Nanobody mutations against a Streptomyces acyl carrier protein

The starting design is a 119-residue nanobody modelled against an acyl carrier protein from Streptomyces.

Target: MSTQWDDRFEQVLRRNLPDLPAEDALLPEADLMDLGLDSMGMISLLMDLETEYGVRIPESELTFEAFASVAGLWAVVGSVTSAA

Starting nanobody: EVQLVESGGGLVQPGGSLRLSCAASGRVFIIDNIGWFRQAPGQEREFVALIYLWKPRTDYSDSAKGRFTISRDNAKNTVYLQMNSLKPEDTGVYFCAARLVGDEEYDYWGQGTQVTVSS

Numbering runs sequentially along each chain, without an antibody scheme. In the nanobody's CDR1, Phe29 rests on a hydrophobic patch formed by target Met42, Leu46, Leu62 and Phe67. Binder Ala24, Val28, Ile34, Leu53 and Asn77 gather around target Phe64, while CDR3 lies against the helix at target Ser39. All structures and binding outcomes here come from computation, not measurement. Each mutant is compared with the reference, the best design so far.

1. Problem: How does I30T/W54R compare with the starting design? Solution: It outperforms the start in silico and becomes the reference. In CDR1, Thr30 still touches target Ser39 but trades Met42 for Ile43. In CDR2, Arg54 keeps the tryptophan's contacts with target Met33 and Ala68, gives up Met42 and Phe67, and hydrogen-bonds to the Phe64 backbone. That bond may help, but neither mutation is tested alone.

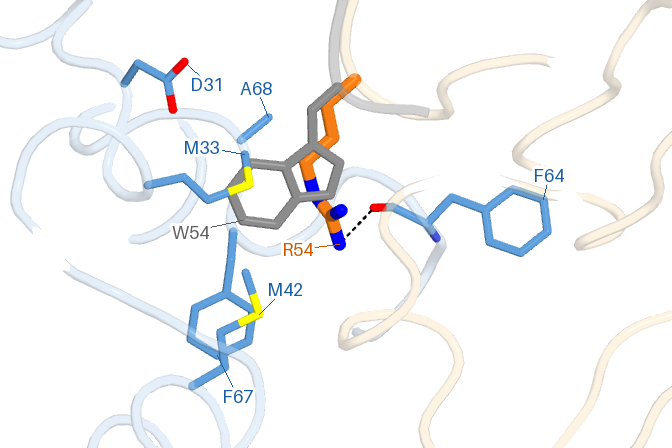
W54R, with the old side chain gray, the new one orange and target residues blue, including Met33, Phe64 and Ala68. Dashes in these pictures mark polar contacts in a single prediction; only those that persist from model to model count as bonds in the text.

2. Problem: What does F29T do in CDR1? Solution: Predicted binding is far weaker. In the reference, Phe29 spans target Met42, Ile43, Leu46, Leu62 and Phe67; with threonine, the nanobody cannot be placed reliably. A small polar side chain probably cannot cover this hydrophobic patch.

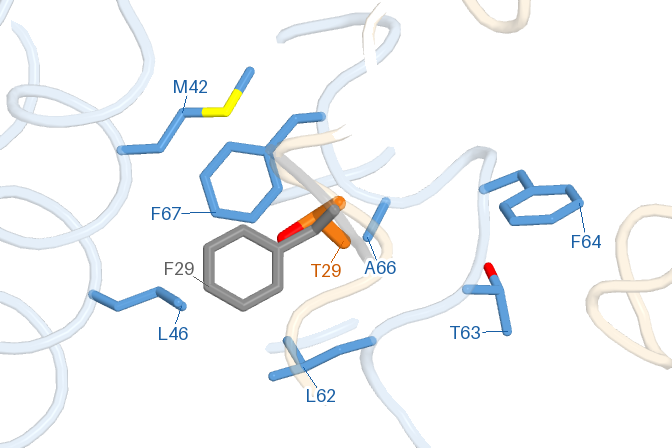
F29T beside target Met42, Leu46, Leu62 and Phe67.

3. Problem: How does R27W/L100E fare? Solution: It is predicted to impair binding severely. Arg27 in CDR1 normally touches target Ile43, and Leu100 in CDR3 touches target Ser39. The mutant has no dependable binding orientation, so contacts cannot show whether the bulky ring, the new negative charge or both are responsible.

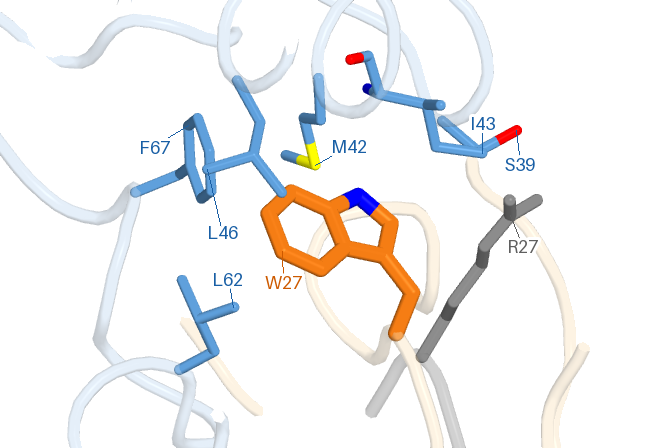
R27W, overlaid on the reference pose, near target Ser39, Ile43 and Leu46.

4. Problem: What follows from I34P/L53R? Solution: The mutant underperforms in silico. Ile34 in CDR1 and Leu53 in CDR2 both lie against target Phe64, whereas Pro34 makes no stable contact and Arg53 turns to target Met33. Binder Ile31 picks up Phe64, but Arg54 loses its bond to that residue's backbone, and framework Arg72 loses its salt bridge to target Glu65. These losses plausibly outweigh the new contacts.

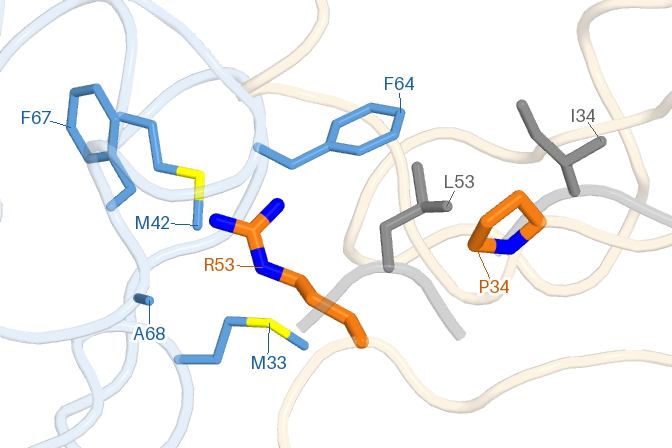
I34P/L53R with target Met33, Phe64 and Phe67.

5. Problem: What is the effect of L53N/R54S in CDR2? Solution: Predicted binding is essentially unchanged, and the reference stays. Asn53 still meets target Phe64. Ser54 retains target Ala68 but loses Met33 and the backbone hydrogen bond, suggesting that those contacts are dispensable in this pairing.

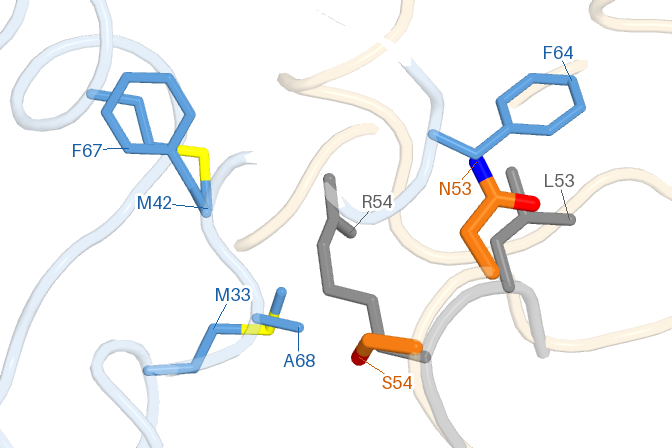
L53N/R54S near target Met33, Phe64 and Ala68.

6. Problem: How does L53Y perform by itself? Solution: It is predicted to impair binding. Tyr53 keeps contact with target Phe64 and binder Ile31 gains it, but binder Ala24 and Ile34 lose it. Arg54 also leaves target Ala68. Tyrosine seems to disturb the fit of its neighbours.

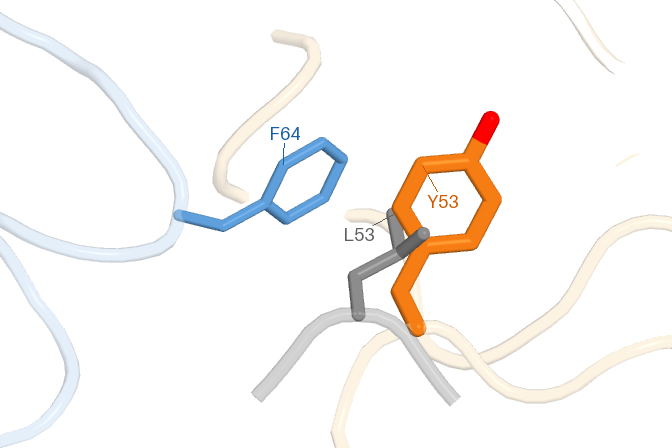
L53Y beside target Phe64.

7. Problem: What happens with T30L/L53Y? Solution: This mutant underperforms by a wide margin in silico. Leu30 adds target Met42 to the threonine's contacts with Ser39 and Ile43, and Tyr53 stays on Phe64. However, binder Ala24 and Val28 both leave Phe64, and Val28 also leaves target Thr63. The added helix contact apparently cannot make up for looser packing on the target loop.

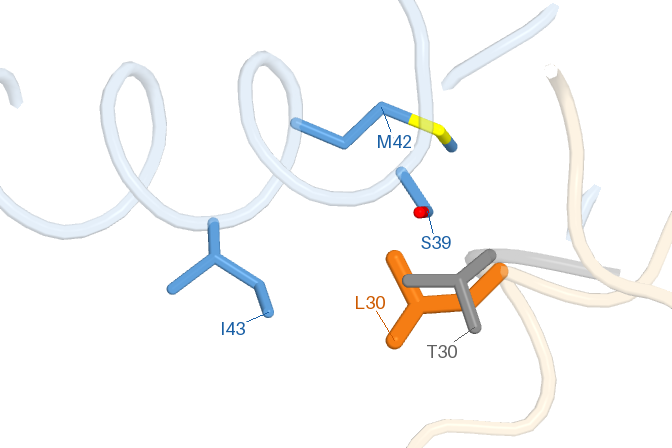
T30L with target Ser39, Met42 and Ile43.

8. Problem: Where does L53Y/V101Y stand? Solution: Predicted binding is much weaker. Tyr53 remains on target Phe64. In CDR3, Tyr101 preserves the valine's contacts with target Met33, Asp38 and Met42 and its backbone bond to Ser39. Although Arg54 gains a salt bridge to target Asp31, binder Ala24, Val28 and Thr30 lose target Phe64, Thr63 and Ile43, respectively. The two larger rings may shift how the nanobody sits.

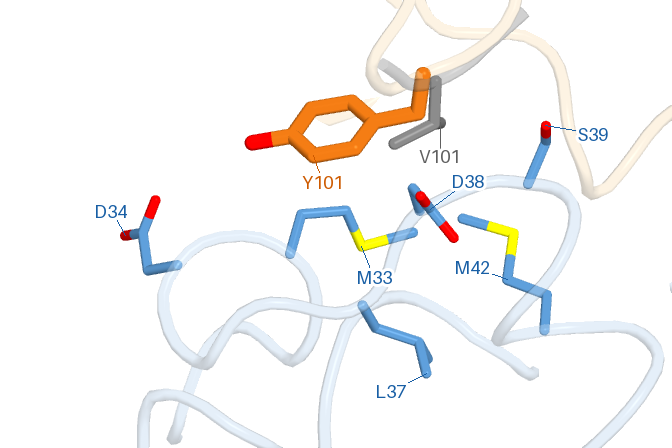
V101Y among target Met33, Asp38, Ser39 and Met42.

9. Problem: How does L53M/V101H compare? Solution: It underperforms in silico. Met53 touches target Phe64 as leucine does, and His101 keeps the valine's packing partners and backbone bond to target Ser39. The contacts do not explain the decline.

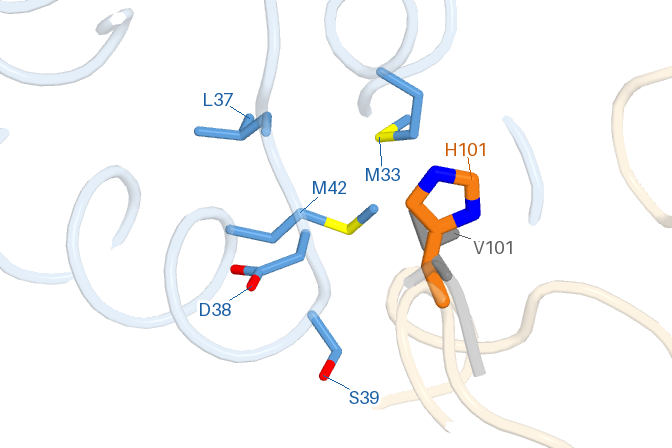
V101H near target Met33, Asp38, Ser39 and Met42.

10. Problem: What does V28I/V101F do? Solution: The pair is predicted to impair binding. Ile28 in CDR1 retains target Thr63 and Phe64, and Phe101 retains the valine's partners. Arg54 swaps its bond to the target Phe64 backbone for a salt bridge with Asp31, and binder Arg72 loses its bridge to target Glu65. Extra bulk at either position may be felt across the interface.

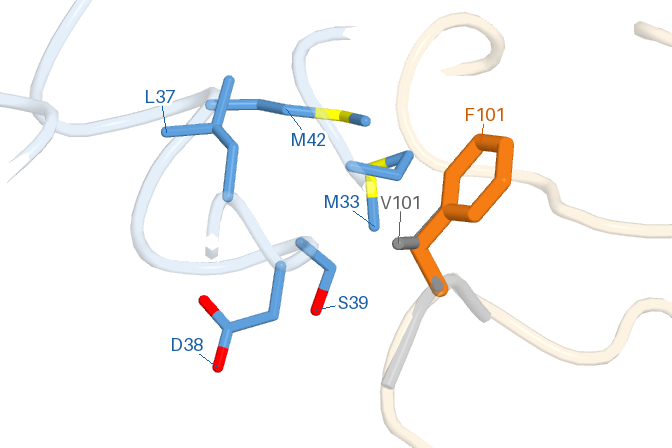
V101F beside target Met33, Asp38, Ser39 and Met42.

11. Problem: What comes of F29G/L100N? Solution: Predicted binding is far weaker, and no reliable complex emerges. Glycine removes the ring that covers the target's hydrophobic patch, while asparagine replaces the leucine against target Ser39. Given the F29T result, losing the ring is probably enough to account for this.

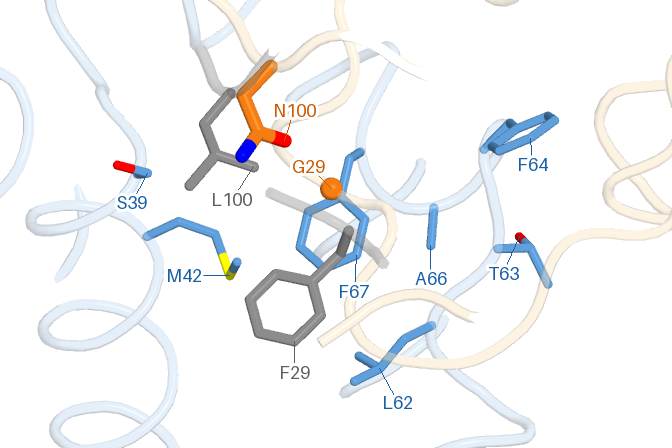
F29G/L100N with target Ser39, Met42, Leu62 and Phe67.

12. Problem: How does N33P in CDR1 fare? Solution: It is predicted to improve binding and joins I30T/W54R in the reference. Neither asparagine nor proline here touches the target consistently, so contacts offer no explanation. One possibility is that proline restricts the backbone and holds CDR1 in a suitable shape.

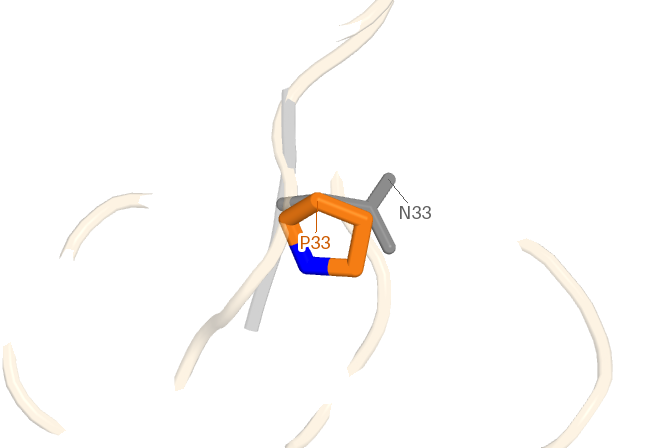
N33P, with no target residue close enough to draw.

13. Problem: What is the effect of I31F/L53S? Solution: The mutant underperforms heavily in silico. Ile31 in CDR1 only grazes target Phe64, and Phe31 makes no lasting contact. Ser53 merely brushes target Phe64 and Glu65, and binder Phe29 loses target Leu46. Losing the leucine's packing on Phe64 is a likely contributor, though the two mutations are not separated.

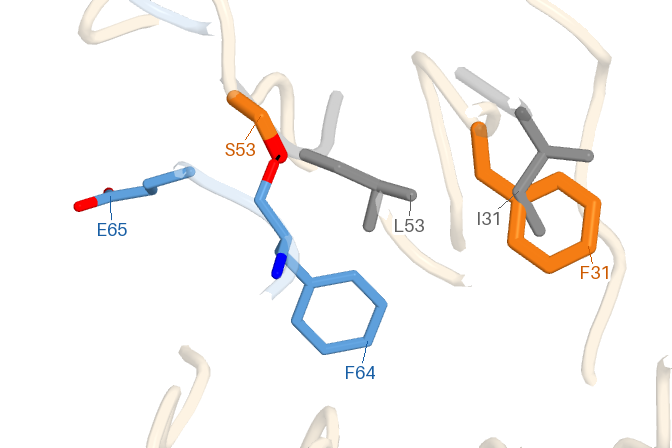
I31F/L53S near target Phe64 and Glu65.

14. Problem: What happens with I31V/L53F? Solution: Predicted binding is stronger, and both mutations enter the reference. Val31 gives up the isoleucine's faint contact with target Phe64, and framework Asn77 also leaves it, while Phe53 takes over the leucine's place against it. Two aromatic rings may pack well here, and the contrast with L53Y hints that a hydroxyl on the ring fits poorly. However, I31V may contribute, and tyrosine is tested only without Pro33.

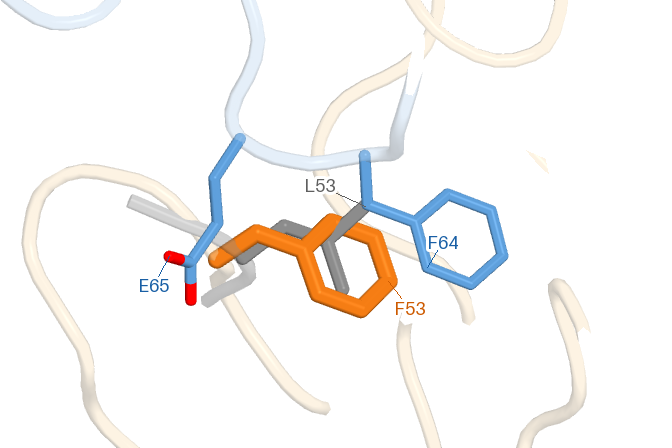
L53F beside target Phe64 and Glu65.

15. Problem: How does L100H in CDR3 perform? Solution: It is predicted to impair binding greatly. His100 still touches target Ser39, and binder Asn77 regains target Phe64. Yet Phe29 loses target Ile43, and Arg54 loses its hydrogen bonds to the backbone of target Phe64 and Ala66. The polar ring may tilt the nanobody enough to disturb the other loops.

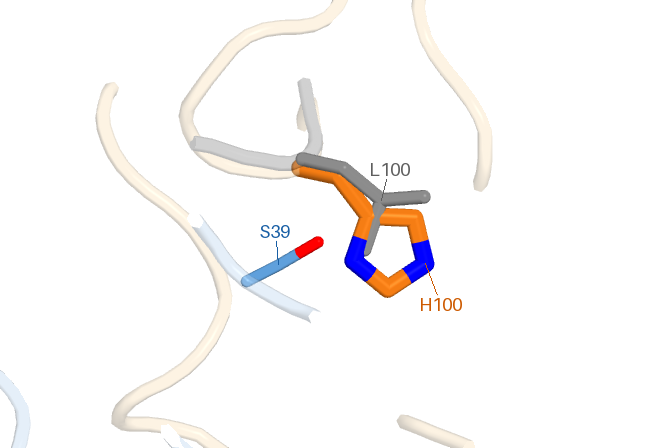
L100H beside target Ser39.

16. Problem: Where does V28I/R54W stand? Solution: Predicted binding is much weaker, with no trustworthy placement on the target. In the reference, Val28 touches target Thr63 and Phe64, while Arg54 lies against target Met33, Glu65 and Ala68 and bonds to the loop backbone. Tryptophan is accommodated in the starting design, so the trouble may lie in its changed surroundings, in Ile28 or in both.

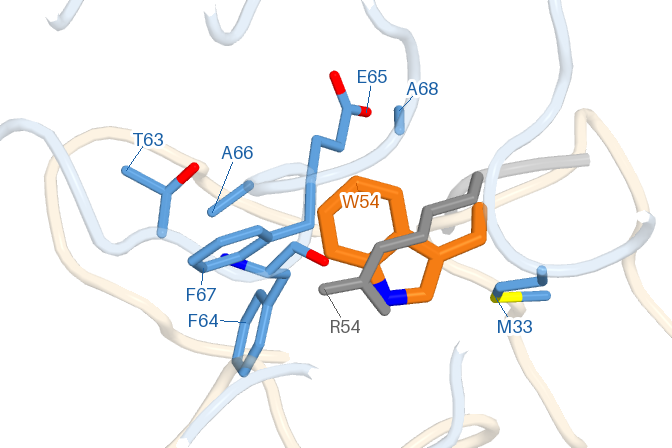
R54W, overlaid on the reference pose, near target Met33, Phe64, Ala66 and Ala68.

The best design overall is mutant 14, which carries I30T/I31V/N33P/L53F/W54R. It far outperforms the start in silico, and its interface is predicted with confidence.

Final nanobody: EVQLVESGGGLVQPGGSLRLSCAASGRVFTVDPIGWFRQAPGQEREFVALIYFRKPRTDYSDSAKGRFTISRDNAKNTVYLQMNSLKPEDTGVYFCAARLVGDEEYDYWGQGTQVTVSS

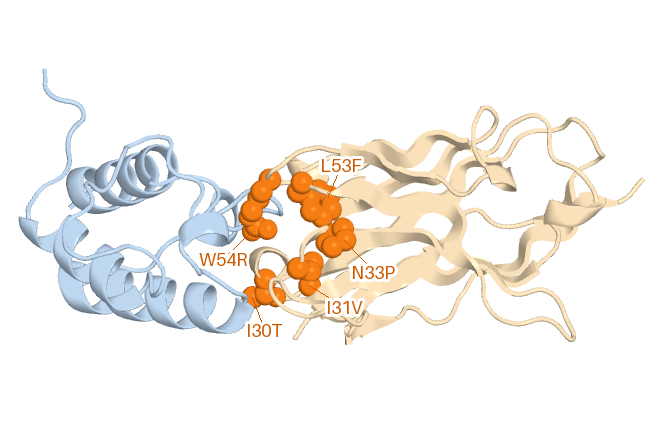
The final complex, with the target pale blue, the binder pale orange and side chains that differ from the start as orange spheres.

For this target, the predictions favor a large hydrophobic side chain, here Phe29, on the patch formed by target Met42, Ile43, Leu46, Leu62 and Phe67. They also favor enclosing target Phe64 with binder Ala24, Val28, Ile34, Phe53 and Val79. Leucine is workable at position 53, as is asparagine when paired with Ser54.

Polar contacts border this core in the final model. Binder Arg54 bonds to the target loop's backbone, Lys55 pairs with target Asp31 and Asp34, and framework Arg72 and Asn74 engage target Glu65, although positions 55, 72 and 74 go untested. Around target Ser39, the favored binder residues are Thr30, Leu100 and a compact Val101 whose backbone supplies a hydrogen bond. Proline is favored at binder position 33 despite having no steady contact.

The predictions argue against a small residue at binder position 29, tyrosine at 53 and histidine at 100. Rings at 101 and isoleucine at 28 also look unfavorable, though they appear only alongside other mutations.